Tuning a minibinder against an acylphosphatase

The binder studied here covers one face of a helix in the acylphosphatase of Cupriavidus pinatubonensis, together with the loop leading into that helix and a partly acidic stretch near the C-terminus. All structures and binding outcomes below are computed predictions, with no measurements behind them.

Target sequence: METWHMTAHGRVQGVGYRAGCAQAAIALGVRGWVRNRADGTVEVMASGTIQQLEALRNWMQAGPPAAHVARVDVEPGQGKFEDFDLRPTL

Starting binder, 73 residues: GPVEIEIKIYEDDEADADEDEDGDEDEAPLVLKIRFKGRRGNVILVLPRAAVLALVAALRRRFPNVELPIYRL

Computed backbone of the complex, before any changes:
Amino acid sequence: METWHMTAHGRVQGVGYRAGCAQAAIALGVRGWVRNRADGTVEVMASGTIQQLEALRNWMQAGPPAAHVARVDVEPGQGKFEDFDLRPTL
Amino acid sequence: GPVEIEIKIYEDDEADADEDEDGDEDEAPLVLKIRFKGRRGNVILVLPRAAVLALVAALRRRFPNVELPIYRL
Repeated sequence: METWHMTAHGRVQGVGYRAGCAQAAIALGVRGWVRNRADGTVEVMASGTIQQLEALRNWMQAGPPAAHVARVDVEPGQGKFEDFDLRPTL
Repeated sequence: GPVEIEIKIYEDDEADADEDEDGDEDEAPLVLKIRFKGRRGNVILVLPRAAVLALVAALRRRFPNVELPIYRL
């Protein structure tokens, strides 16, 4: 089990990214949260097996149909989570 | 014993990427998260607002003291 802090850049807000990301994470068994940031990025804290996290990262690179994802940055993350949640924009 | 269920309802203006047709954000779909406490099988549903509001009304008729607030994202 690992925790990754991931940030999606590009046209990723206003395109249904948060709801889509949460659906993908729950389907994969990934725990954590997703939120929009005021700087226009989508931020994810994700906990799971490496295989689960790689699958979520792959989903994040594609995004929902209306998105144009320029890149997804991955950094070490932290935290323990019981589910995958959606958080308010900060 | 009984299964505890947590329901969260989110207003996610992003779930409706076509805001220019109406401009009325109250018509945006709602995100429904259902969590079965102590079990696996959490569910995320993106539903029309009218469908979620009808569900909330039905739940409140059966369980008059339930509160199902809508969280703005």

At the outset, the binder's strands present Lys8, Tyr10, Lys33 and Arg35 to target residues Asp83 through Leu86, while its Asn42 and Ile44 rest on the helix. Binder Asp12, Glu14 and Leu73 meet target Arg18.

The first mutant changes arginine 35 to asparagine and arginine 72 to leucine. Arg35 forms a salt bridge with target Asp83, and Arg72, in a loop, grazes target Pro88. With these substitutions applied, predicted binding is roughly maintained, and the starting sequence remains the working design. The mutant cannot be placed reliably on the target, so its contacts are unknown.

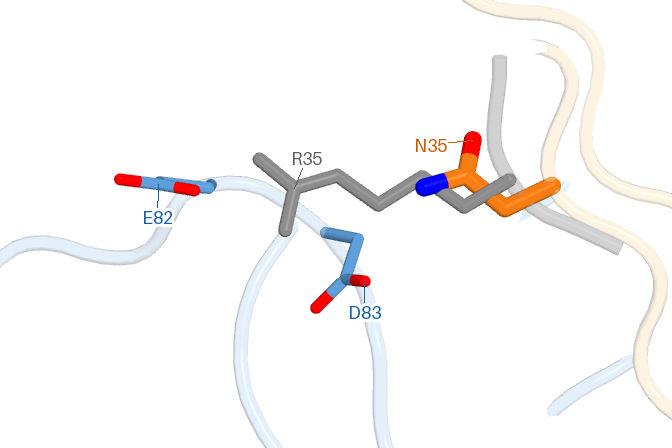
Arginine 35 to asparagine, with the old side chain gray, the new one orange, and target Glu82 and Asp83 blue. Only one of the repeated predictions is pictured each time, with dashes for its possible hydrogen bonds; only those that persist from model to model count as bonds in the text.

The second mutant changes aspartate 18 to alanine, at a loop position without lasting contact, and asparagine 42 to glutamine, where the third strand meets target Ile26. The pair renders the binder slightly more potent in the prediction and is kept. Gln42 retains Ile26, reaches target Asp83 and hydrogen-bonds to the backbone of target Phe84. Its extra methylene plausibly supplies the reach, although the substitutions are not tested separately.

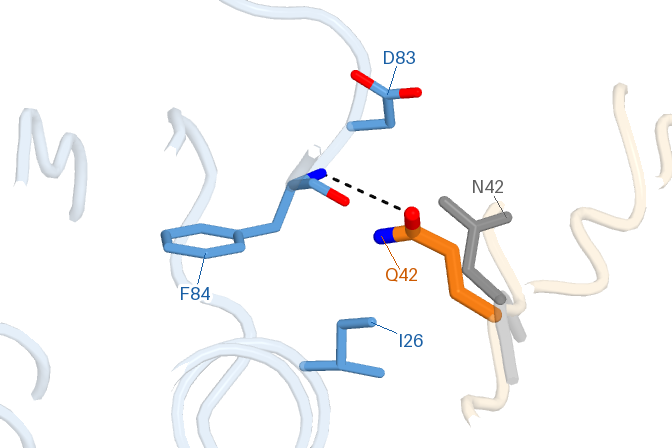
Asparagine 42 to glutamine, with target Ile26, Asp83 and Phe84.

Next come glutamate 14 to aspartate and, away from the interface, phenylalanine 63 to tyrosine. From a binder loop, Glu14 pairs with target Arg18 and hydrogen-bonds to target Gly14 and Asn36. One would expect this mutant to bind more tightly than the working design, which it replaces. Asp14 hydrogen-bonds along the target backbone from Gly14 to Arg18, and binder Asp13 gains a salt bridge to Arg18. The shorter side chain probably fits better among the backbone amides at the start of the helix.

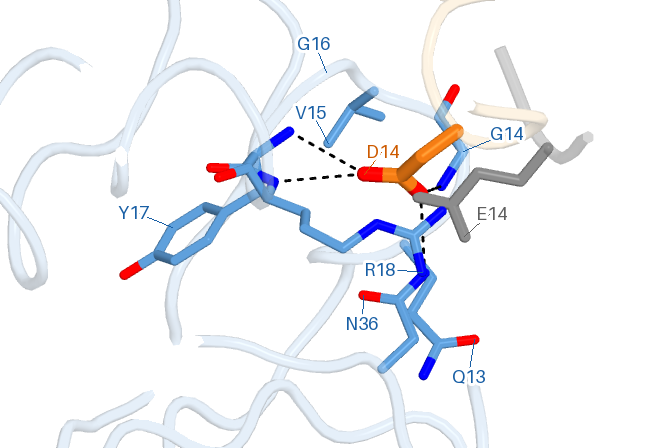
Glutamate 14 to aspartate, with target Gln13 through Arg18 and Asn36.

The fourth mutant changes isoleucine 44 to leucine and proline 64 to glutamate. Ile44 lies against target Ala22, Gln23 and Ile26, whereas Pro64 has no regular partner. The mutant is predicted to keep about the same affinity and is set aside. Leu44 still meets Gln23 and Ile26, suggesting that either aliphatic shape serves.

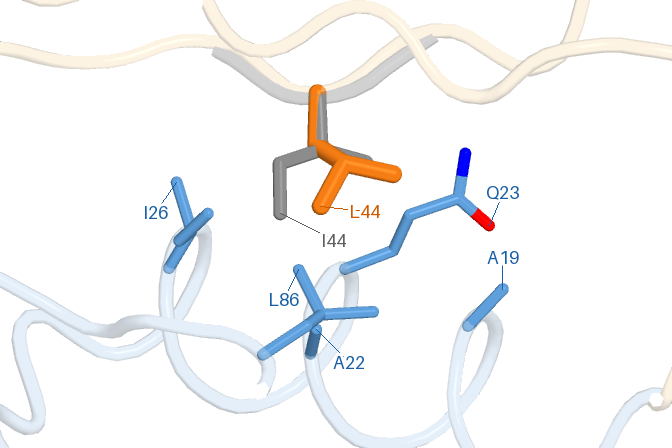
Isoleucine 44 to leucine, with target Ala19, Ala22, Gln23, Ile26 and Leu86.

The fifth changes lysine 33 to tyrosine and valine 46 to phenylalanine. On the second strand, Lys33 bridges target Asp83 and Asp85; on the third, Val46 brushes target Ala19 and Gln23. With both applied, modelled binding is about maintained, and neither is adopted. Tyr33 hydrogen-bonds to Asp83 and leans on Asp85, while Phe46 settles against Ala19 and Gln23. The added packing may offset the lost salt bridges.

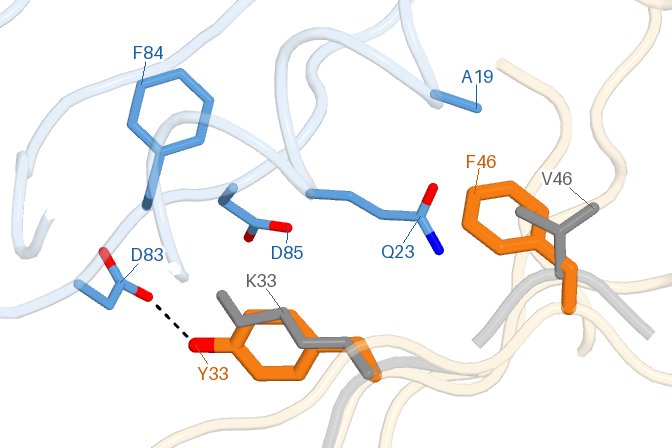
Lysine 33 to tyrosine and valine 46 to phenylalanine, with target Ala19, Gln23 and Asp83 through Asp85.

The sixth returns aspartate 14 to glutamate, where the binder grips the target backbone, and changes noncontacting leucine 32 to isoleucine. By prediction, this probably renders the binder less potent, and the working design stands. Glu14 pairs with target Arg18 but, of the backbone hydrogen bonds, keeps only that to target Gly14. This supports the inference that the site prefers the shorter acid.

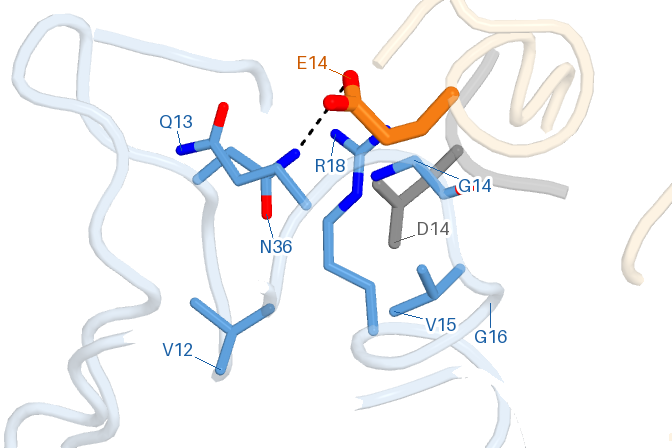
Aspartate 14 to glutamate, with target Val12 through Gly16, Arg18 and Asn36.

Isoleucine 44 to leucine, against the target helix, is now paired with leucine 45 to alanine, at a neighboring position without steady contact. One would expect tighter binding from this mutant, and both substitutions are carried forward. Leu44 touches target Gln23 and Ile26, and Ala45 only skims Gln23. Since Leu44 brought no gain in the fourth mutant, Ala45 or the combination may be responsible, but the contacts do not show how.

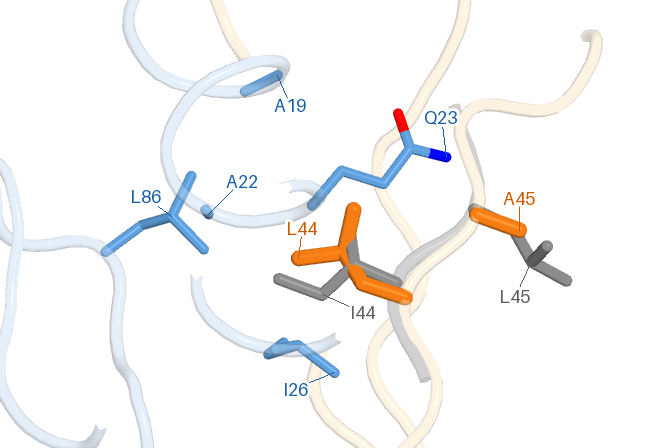
Isoleucine 44 to leucine and leucine 45 to alanine, with target Ala19, Ala22, Gln23, Ile26 and Leu86.

The eighth mutant changes tyrosine 10 to phenylalanine and glutamine 42 to tryptophan. Tyr10, on the first strand, hydrogen-bonds to target Asp85 and rests on Leu86; Gln42 bonds to the target's Phe84 backbone. The mutant is predicted to lose affinity and is dropped. Phe10 keeps Leu86 but has no hydroxyl for Asp85, Trp42 bonds to target Asp83 in place of Phe84, and binder Lys8 loses its salt bridge to Asp85. Either substitution could account for the decline.

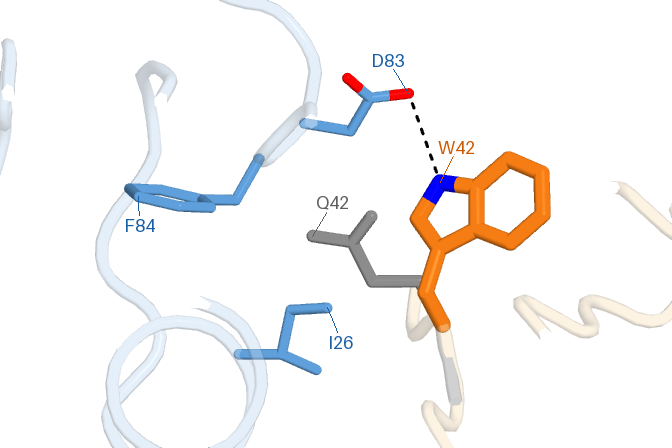
Glutamine 42 to tryptophan, with target Ile26, Asp83 and Phe84.

The ninth changes aspartate 20 to glycine and glutamate 27 to aspartate, both at loop positions lacking persistent contact. With these applied, computed binding is essentially maintained, and the working design stays. Binder Ala17 and Ala18 pick up contacts with the target loop as Asp14 gives some up, perhaps an even exchange.

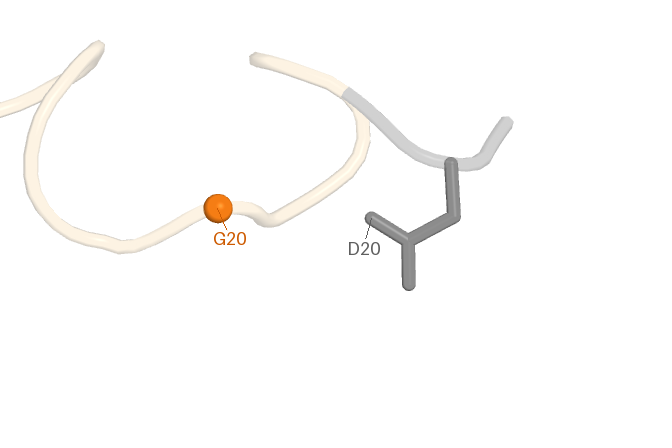
Aspartate 20 to glycine, with the old binder laid onto the new pose and no target residue near enough to draw.

The tenth combines lysine 33 to tyrosine, leucine 44 to isoleucine and arginine 72 to isoleucine. The old residues meet, respectively, the target's two aspartates, its helix and, faintly, its Pro88. Together the substitutions render the binder far less potent in the prediction and are discarded. No trustworthy bound structure emerges. Tyr33 and Ile44 were each tolerated earlier, so suspicion falls on Ile72 or the combination.

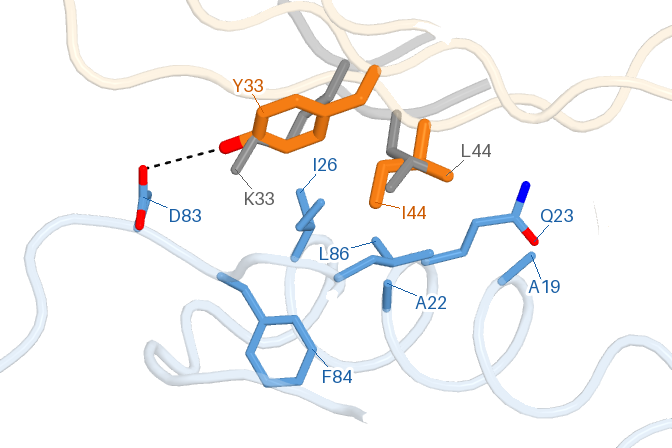
Leucine 44 to isoleucine and lysine 33 to tyrosine, with target residues including Gln23, Ile26, Asp83 and Phe84.

The eleventh changes tyrosine 10 to isoleucine, aspartate 14 to methionine and lysine 33 to glutamine. Tyr10 and Lys33 both engage target Asp85, while Asp14 holds the backbone entering the helix. One would expect this mutant to bind more weakly, and it is not kept. The binder shifts, neither Ile10 nor Gln33 bonds to Asp85, and Met14 merely rests on target Gly16. Lost polar contacts are a likely cause, though no single substitution can be blamed.

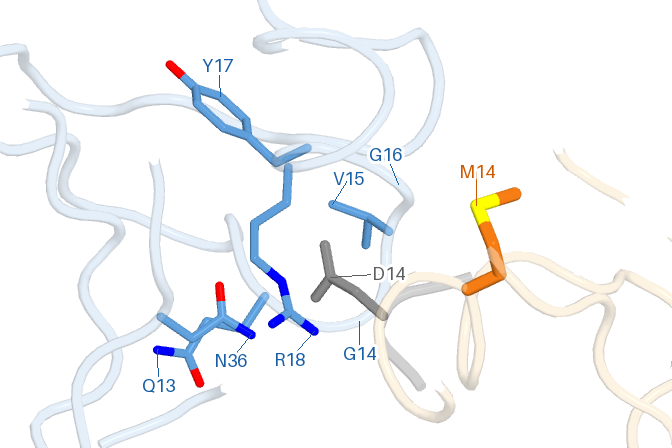
Aspartate 14 to methionine, with target Gln13 through Arg18 and Asn36.

The twelfth changes aspartate 12 to glutamate, alanine 15 to glutamine and lysine 33 to tyrosine. Asp12 pairs with target Arg18, Ala15 grazes the target loop, and Lys33 bridges target Asp83 and Asp85. The mutant is predicted to gain affinity and becomes the working design. Glu12 keeps the salt bridge, Gln15 skims target Gly14, and Tyr33 bonds to Asp83 while lying on Asp85. Binder Gln42 and Leu44 gain packing against target Phe84 and Leu86, respectively, so a closer overall fit may contribute.

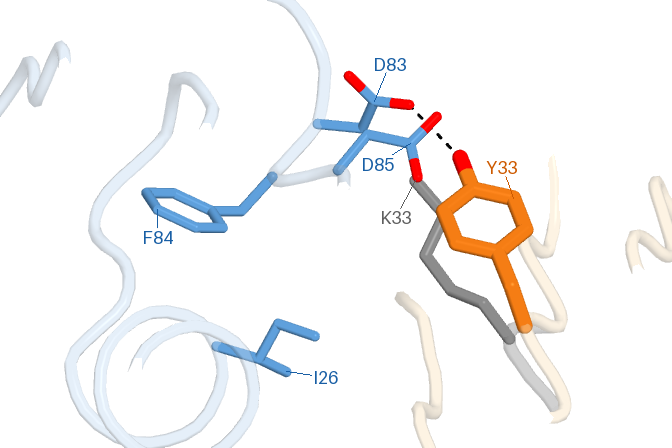
Lysine 33 to tyrosine, with target Ile26 and Asp83 through Asp85.

The thirteenth changes alanine 17 to arginine in a loop and leucine 53 to arginine in the binder's helix; neither old residue has a steady target partner. With both applied, predicted binding is reduced, and they are rejected. The arginines find no partners either, while binder Leu44 loses target Ala22 and Leu86. The effect is presumably indirect.

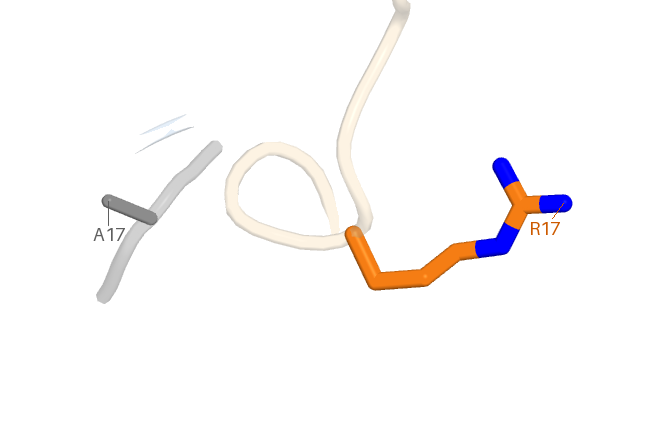
Alanine 17 to arginine, with the old binder overlaid on the new pose and no target residue near enough to draw.

The fourteenth returns glutamate 12 to aspartate, opposite target Arg18, and tyrosine 33 to lysine, opposite target Asp83 and Asp85. In the prediction this renders the binder neither clearly more nor less potent, so the working design stands. Asp12 holds Arg18, and Lys33 regains both salt bridges. Neither Glu12 nor Tyr33 therefore seems essential to the earlier gain. Gln15 may matter, though its faint contact offers no explanation.

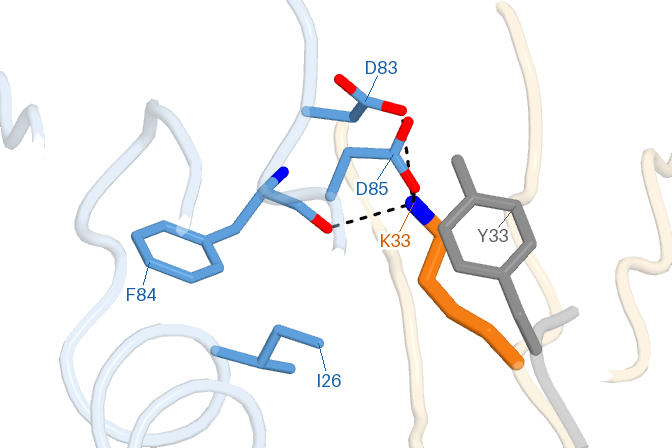
Tyrosine 33 to lysine, with target Ile26 and Asp83 through Asp85.

The best design is thus the twelfth mutant, carrying Glu12, Asp14, Gln15, Ala18, Tyr33, Gln42, Leu44, Ala45 and Tyr63. It is predicted to bind far better than the start, with moderate confidence in its interface.

Final sequence: GPVEIEIKIYEEDDQDAAEDEDGDEDEAPLVLYIRFKGRRGQVLAVLPRAAVLALVAALRRRYPNVELPIYRL

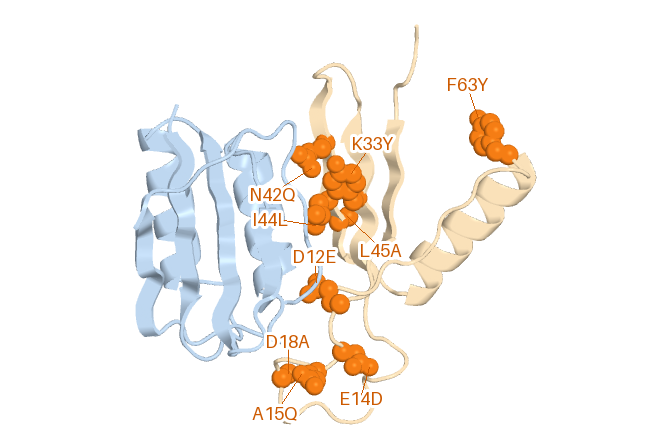
The final complex, with the target pale blue, the binder pale orange and side chains that differ from the start as orange spheres.

The predictions favor a binder that meets target Asp83 and Asp85 with positive charges or hydrogen-bond donors: Lys8, Tyr10, and lysine or tyrosine at 33, with Arg35 alongside. They favor glutamine at 42 to reach the target's Phe84 backbone, an aliphatic residue at 44 against the helix, best as leucine beside Ala45, and either acid at 12 for target Arg18. Binder Glu19 pairs with target Arg11, and binder Leu73 lies against target Arg18, Leu86 and Arg87, though neither is varied. Aspartate appears preferable at binder position 14, even though its contacts are not steady in the final model. The changes to avoid, each seen only in combination, are removing polar groups at 10 and 14, placing tryptophan at 42, and adding arginines at 17 and 53. Replacing Arg72 also calls for caution, since neither mutant lacking it can be placed confidently on the target.